Student: The target is a bacterial protein containing a bifunctional deaminase-reductase C-terminal domain: MAKVVLSFSMSLDGYIAGPNVSVRDGMGVGGERLHEWMFASSGTKAGDGSYSSTEAQDAAEIDLAFSTVGATIVGRRTYDVGLQHWNDTPYPVPSFVLTHNPKPEQQMKSASFRFVTDGVESAVRQACEAAGDKDVVVMGASAAQQVLRAGLADVIRVQVVSVLLGGGTRLFDRLGDAQIELARTRVVTASPGVTHLEFNVINQA

The starting binder is a nanobody: QLQLVESGGGLVQAGGSMRLSCAASRNIANSITGWHRQAPGKQRELVAKIVRGTPNYADSVKGRFTISRDNTKNTVYLQMNSLKVEDTAVYYCAAYNPFVPEVYWGQGTQVTVSS

Computed backbone of the complex, before any changes:
Amino acid sequence: MAKVVLSFSMSLDGYIAGPNVSVRDGMGVGGERLHEWMFASSGTKAGDGSYSSTEAQDAAEIDLAFSTVGATIVGRRTYDVGLQHWNDTPYPVPSFVLTHNPKPEQQMKSASFRFVTDGVESAVRQACEAAGDKDVVVMGASAAQQVLRAGLADVIRVQVVSVLLGGGTRLFDRLGDAQIELARTRVVTASPGVTHLEFNVINQA
Amino acid sequence: QLQLVESGGGLVQAGGSMRLSCAASRNIANSITGWHRQAPGKQRELVAKIVRGTPNYADSVKGRFTISRDNTKNTVYLQMNSLKVEDTAVYYCAAYNPFVPEVYWGQGTQVTVSS
Repeated sequence: MAKVVLSFSMSLDGYIAGPNVSVRDGMGVGGERLHEWMFASSGTKAGDGSYSSTEAQDAAEIDLAFSTVGATIVGRRTYDVGLQHWNDTPYPVPSFVLTHNPKPEQQMKSASFRFVTDGVESAVRQACEAAGDKDVVVMGASAAQQVLRAGLADVIRVQVVSVLLGGGTRLFDRLGDAQIELARTRVVTASPGVTHLEFNVINQA
Repeated sequence: QLQLVESGGGLVQAGGSMRLSCAASRNIANSITGWHRQAPGKQRELVAKIVRGTPNYADSVKGRFTISRDNTKNTVYLQMNSLKVEDTAVYYCAAYNPFVPEVYWGQGTQVTVSS
């Protein structure tokens, strides 16, 4: 069955973007630091797919994430900023844009954007249908917070980068009054610069 | 889709110099860009990168290699001086934008340093 996955690189103090985010600088001051581990680890596997170093183990986590995505949910602001950088969909799968303002379906080279105006529950349903047996990945802090508040997240996957940003866009914010219980399912501590954590979200009946 | 095309590789004598170029099909000003290399029988390794205009280098090439970027040409360069036989490898250009969930690679260019 499709799982709804929150997947983010974040600082140890919980930020997914640095301070002073702007249209020109969508990651904020120092926010690129949260993604440098991906650049350093990419391409370290041999042509036969083998991994023989700590950087290769980090690269394996990237490969796992890409192989399992069947659809995305994207916040409208993340779509607006990201489109100029992607010039396509962010993954080669259908993307569902959470928005109050309708827009016709937008076909890209690899896949399409569909604009959902009737709430996060509808976006999750449509994305899960499109993903089939693969996962739905949620992109953007606002979209992730909406999915969590609605009790619709199944998995939280975070790459905790060995840095403190001290400010910026906090991932786990505005979640409502109730505590959300998590069950740790996986820890990968390959290189010292990043720790890979995965949790199942325990939803209350 | 971002495409990267390397050029400038070839045969050079030890102690010599060579400049690699990487032309990007789109604006790369907001990307982490740089170079990896893969010697025969070895894993691909990071050589140099530019993050917000700040260069960073592997220890094995510090002081000998210089990375630069010309945003008006969407081109990244690697100036390689004082070349050693150990620098023989296929050199790959790479780019990562934090909004794009994957690293884009060039096809690679062979650099061979003869003694």

Where do they meet?

Tutor: Numbering each chain sequentially, without an antibody scheme, the binder's CDR3 loop lies against target His35, Met38, Phe66, His85 and Trp86. CDR2 faces the target's acidic Asp25, Glu32 and Glu36, while framework and loop residues surround target Phe39. The structures are models, and all binding effects are predicted from them rather than measured.

Student: What does valine 103 to alanine do in CDR3?

Tutor: Predicted affinity is lower, so the starting design stays. Val103 rests against target Ser42, and alanine may be too short to fill that space, though the mutant cannot be placed reliably.

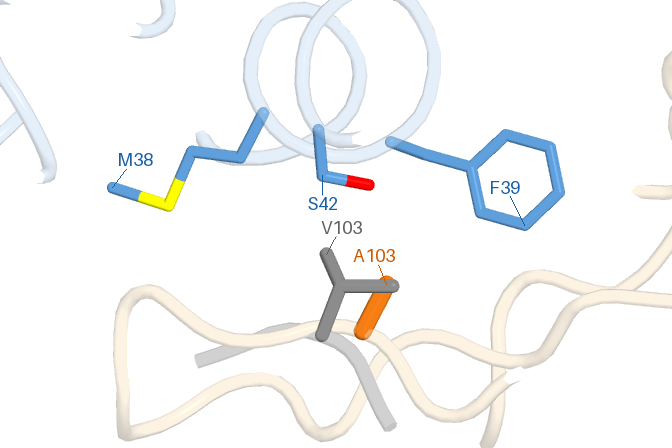
Valine 103 to alanine, with the old side chain gray, the new one orange, and target Met38, Phe39 and Ser42 blue. Here and below, any dashes link polar atoms that lie close in one sampled model; the description keeps to bonds found in a majority of the models.

Student: And isoleucine 32 to leucine in CDR1, with proline 101 to isoleucine in CDR3?

Tutor: Predicted binding is essentially unchanged, and neither is kept. Leucine preserves the contacts with target Glu36 and Phe39. Position 101 trades packing against target Phe66 and Tyr91 for Met38, Ile62 and Ala65, plus a backbone hydrogen bond to Tyr91, perhaps an even exchange.

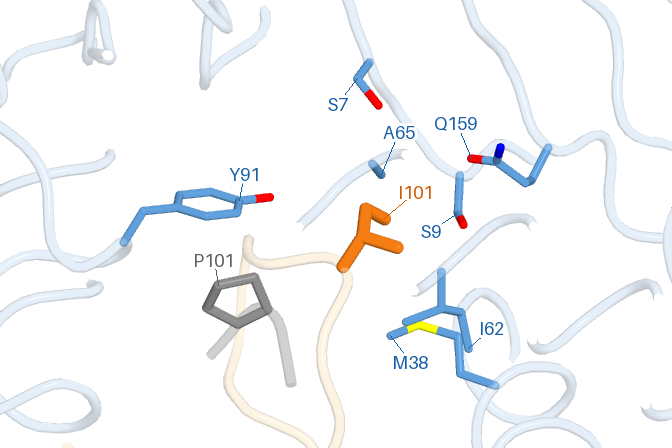
Proline 101 to isoleucine, near target Met38, Ile62, Ala65 and Tyr91.

Student: What about glycine 34 to phenylalanine in CDR1, with arginine 52 to asparagine in CDR2?

Tutor: This mutant is predicted to bind more weakly and is dropped. Neutral asparagine cannot replace Arg52's salt bridges to target Asp25 and Glu32, and a ring at 34 might crowd target Phe39. Without a dependable model of the complex, both explanations are tentative.

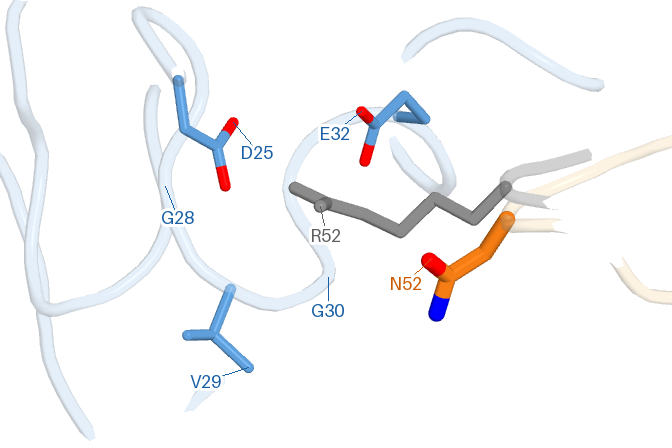
Arginine 52 to asparagine, overlaid on the earlier design's pose beside target Asp25 and Glu32.

Student: Within CDR3, how do tyrosine 96 to leucine and glutamate 102 to arginine fare?

Tutor: Predicted binding is greatly improved, making this the best design so far. Leu96 gives up tyrosine's hydrogen bond to target His35 but still touches His35 and Met38, and adds Phe39, a patch that plausibly suits a nonpolar side chain. Arg102 lies against target Phe66, as glutamate did. Either mutation could be responsible.

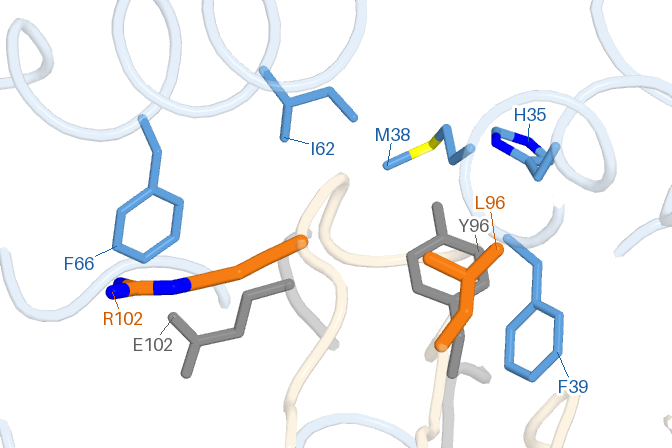
Tyrosine 96 to leucine and glutamate 102 to arginine, with target His35, Met38, Phe39 and Phe66.

Student: On that background, what about glycine 34 to serine with arginine 52 to asparagine?

Tutor: Predicted binding is reduced, so both are left behind. Ser34, like glycine, only grazes target Phe39. Asn52 loses both salt bridges and a hydrogen bond to the backbone of target Gly28. The binder also shifts, and its His36 and Leu46 lose interactions with target Phe39, possibly because a charged anchor is gone.

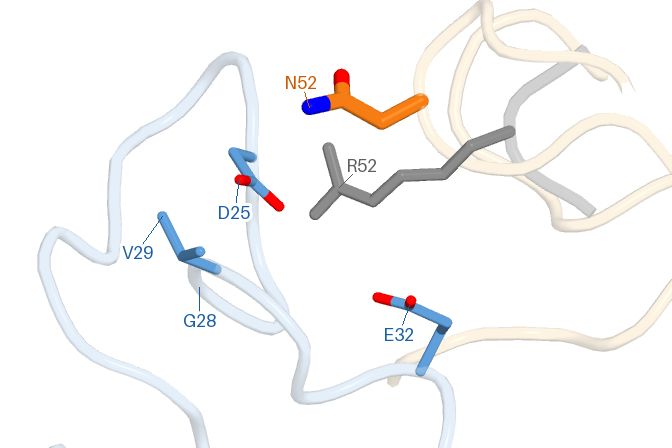
Arginine 52 to asparagine, near target Asp25, Gly28 and Glu32.

Student: And glycine 34 to alanine, with valine 51 to tryptophan in CDR2?

Tutor: The pair is predicted to be tolerated, without a gain, and is not adopted. Ala34 reaches target Phe39, and Trp51 hydrogen bonds to target Glu32 instead of touching Glu36. However, binder His36, Leu46 and Lys49 lose interactions with Phe39, which may cancel any benefit.

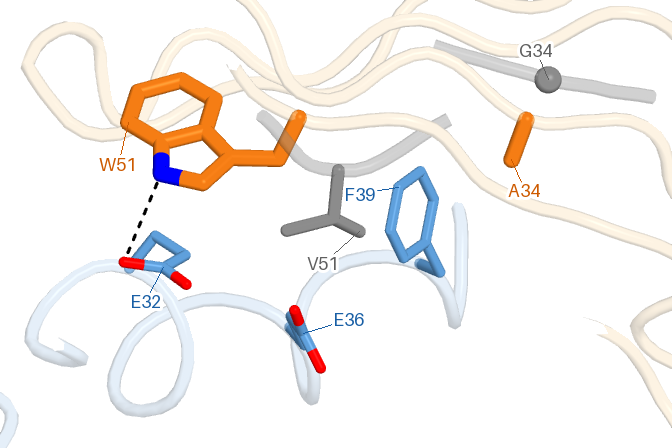
Valine 51 to tryptophan and glycine 34 to alanine, with target Glu32, Glu36 and Phe39.

Student: What happens with arginine 52 to tyrosine and, in CDR3, phenylalanine 99 to histidine?

Tutor: Predicted affinity is far lower, and the mutant is discarded. Tyr52 touches target Glu32 but forms no salt bridges. The smaller, more polar His99 retains target Gly26, His85 and Trp86 while losing Met27, Val81 and Gly82. Both losses could matter.

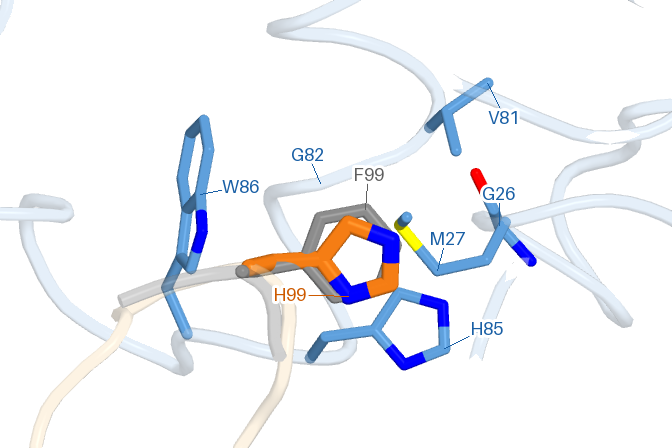
Phenylalanine 99 to histidine, among target Met27, Val81, His85 and Trp86.

Student: How about phenylalanine 99 to tyrosine with valine 100 to tyrosine?

Tutor: Predicted binding is about the same, so neither carries forward. Tyr99 keeps most of phenylalanine's contacts and adds target Thr78, suggesting that this pocket accepts either ring. Tyr100, despite its size, only skims target Trp86, where valine was packed.

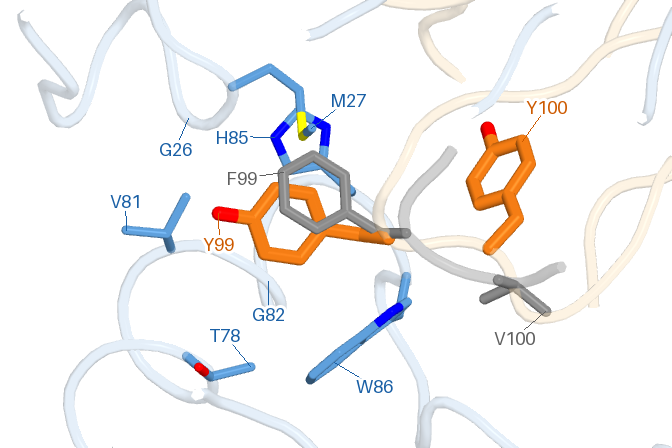
Phenylalanine 99 to tyrosine and valine 100 to tyrosine, with target Thr78, His85 and Trp86.

Student: And arginine 52 to lysine with valine 100 to serine?

Tutor: This mutant is predicted to bind more tightly and becomes the best design so far. Lysine, still positive, keeps the salt bridges to target Asp25 and Glu32 and the hydrogen bond to Gly28. Ser100 largely lets go of target Trp86, while binder Arg26 gains contact with target Asn87. These contacts do not clearly explain the gain or assign it to either mutation.

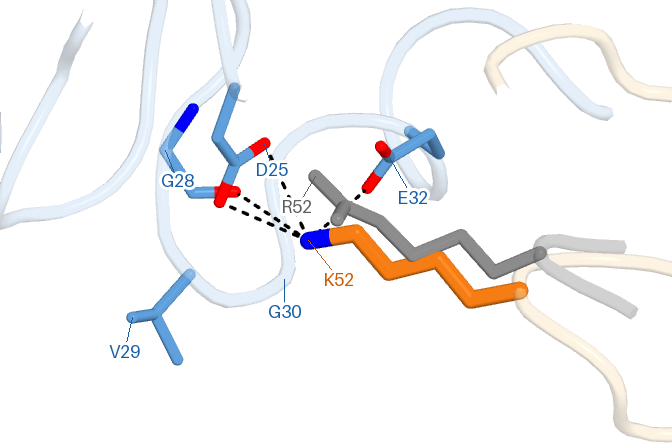
Arginine 52 to lysine, beside target Asp25, Gly28 and Glu32.

Student: From there, what do valine 51 to tyrosine and leucine 96 to glycine do?

Tutor: Together they are predicted to be severely damaging and are rejected. Glycine removes leucine's packing against target His35, Met38 and Phe39, probably leaving a gap. Tyr51 gains a hydrogen bond to target Asp25, but neighbouring Lys52 loses its hold on target Glu32 and Gly28.

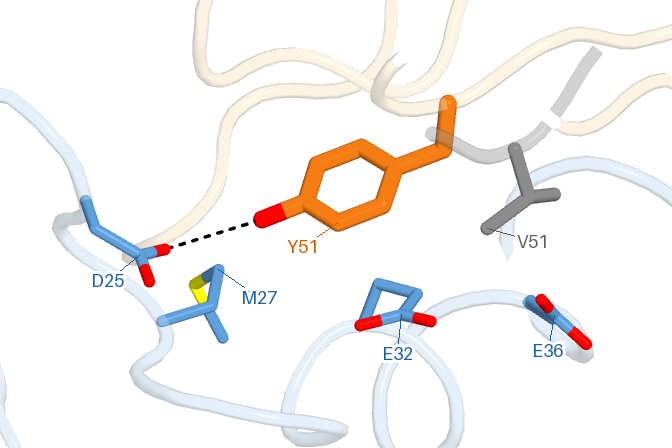
Valine 51 to tyrosine, near target Asp25, Glu32 and Glu36.

Student: What about proline 101 to tyrosine alone?

Tutor: Predicted affinity is lower, so proline stays. It nestles against target Phe66, Pro90 and Tyr91, whereas tyrosine contacts only Met38. Since isoleucine was tolerated in an earlier pair, the trouble may be tyrosine's bulk more than the loss of proline's rigidity.

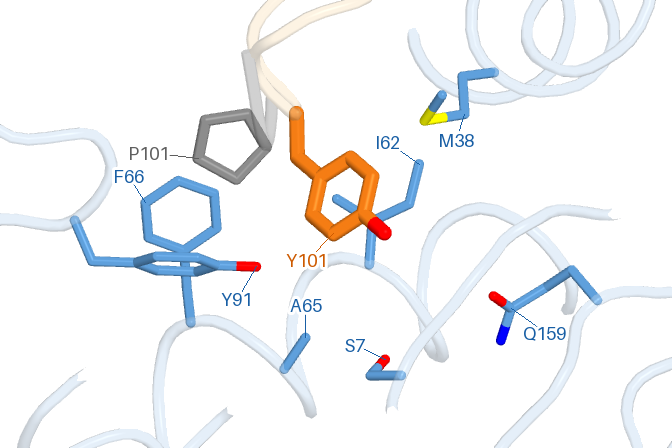
Proline 101 to tyrosine, with target Met38, Phe66 and Tyr91.

Student: And lysine 52 to tyrosine?

Tutor: Predicted binding is reduced, and lysine is retained. Tyrosine touches target Gly30 and Glu32 and makes a backbone hydrogen bond to Glu32, but both salt bridges disappear. This single mutation supports the inference that the acidic patch prefers a positive partner.

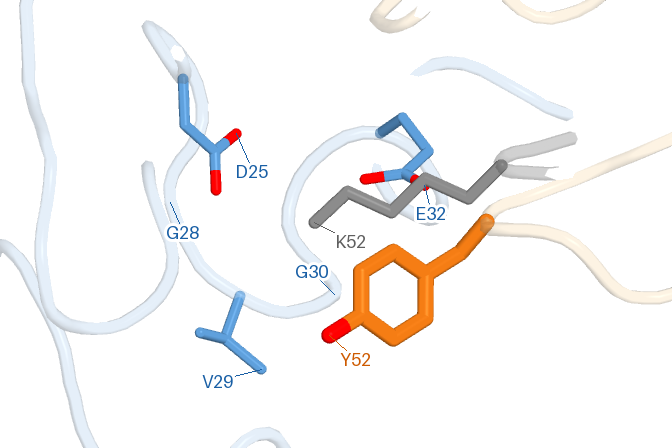
Lysine 52 to tyrosine, near target Asp25, Gly30 and Glu32.

Student: How does arginine 102 to methionine fare?

Tutor: The mutant is predicted to bind more weakly, so arginine remains. Both side chains lie against target Phe66, leaving the difference unexplained by contacts. Attraction between arginine's positive charge and the aromatic ring is one possibility.

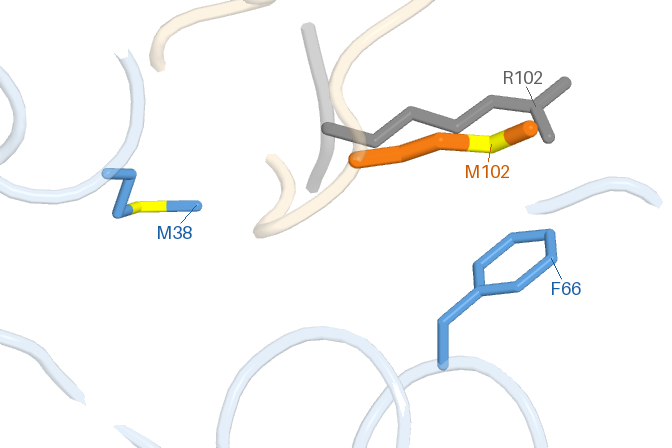
Arginine 102 to methionine, beside target Met38 and Phe66.

Student: What does serine 100 to glycine do?

Tutor: It leaves predicted binding practically unchanged, and serine stays. Both residues merely brush target Met38 and Trp86, so there seems to be little to lose.

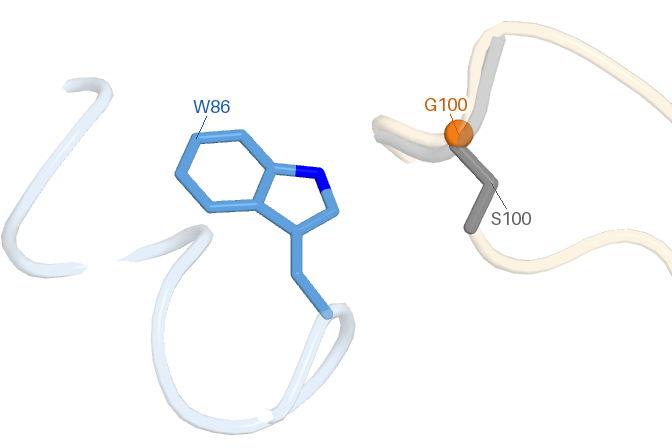
Serine 100 to glycine, next to target Trp86.

Student: And asparagine 97 to threonine, in CDR3?

Tutor: Predicted affinity is much higher, and the mutation is kept. Thr97 stays against target His85 but loses asparagine's hydrogen bond to it. Binder Pro98 now touches His85 too, and binder Ile32 gains target Glu32 and His35, although binder Gln43 and Val51 lose interactions. The branched threonine may shape the loop for a closer fit.

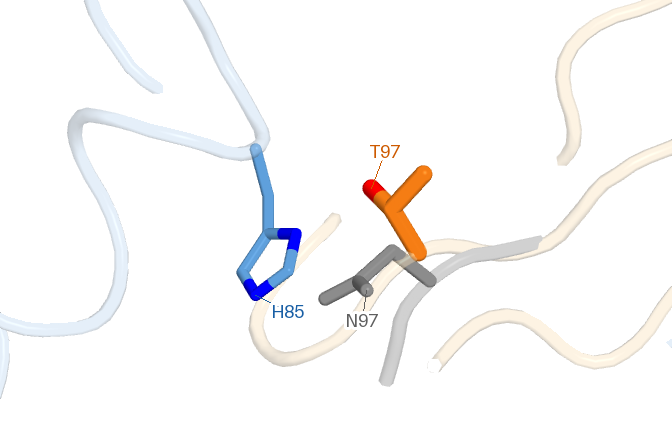
Asparagine 97 to threonine, against target His85.

Student: Which design is best overall?

Tutor: That mutant, which is predicted to bind far more tightly than the start. It carries tyrosine 96 to leucine, glutamate 102 to arginine, arginine 52 to lysine, valine 100 to serine and asparagine 97 to threonine: QLQLVESGGGLVQAGGSMRLSCAASRNIANSITGWHRQAPGKQRELVAKIVKGTPNYADSVKGRFTISRDNTKNTVYLQMNSLKVEDTAVYYCAALTPFSPRVYWGQGTQVTVSS

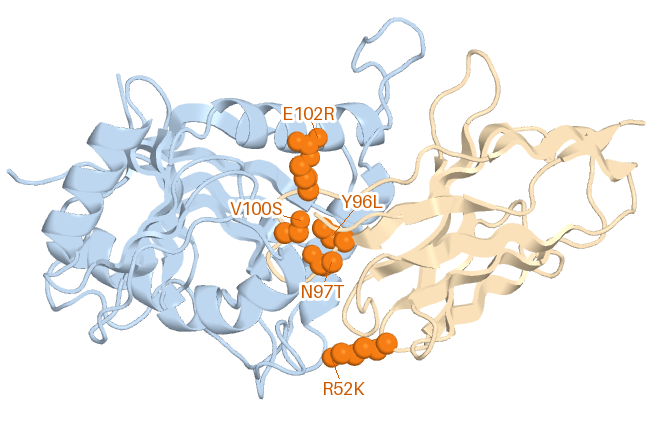
The final complex, with the target pale blue, the binder pale orange and the mutated side chains as orange spheres.

Student: So what does this target want from a binder?

Tutor: The predictions favor a positive residue at binder position 52, facing target Asp25 and Glu32, and a closely packed CDR3. In that loop they favor nonpolar leucine at 96 against target His35, Met38 and Phe39, threonine at 97 beside target His85, and phenylalanine or tyrosine at 99 by target Trp86. They also favor proline or perhaps isoleucine at 101, arginine at 102 against target Phe66, and valine at 103. Position 100 appears permissive and can be small.

They argue against neutral residues at 52, tyrosine at 101, methionine at 102 and alanine at 103. Glycine at 96 and histidine at 99 are suspect too, though each appears only alongside another mutation.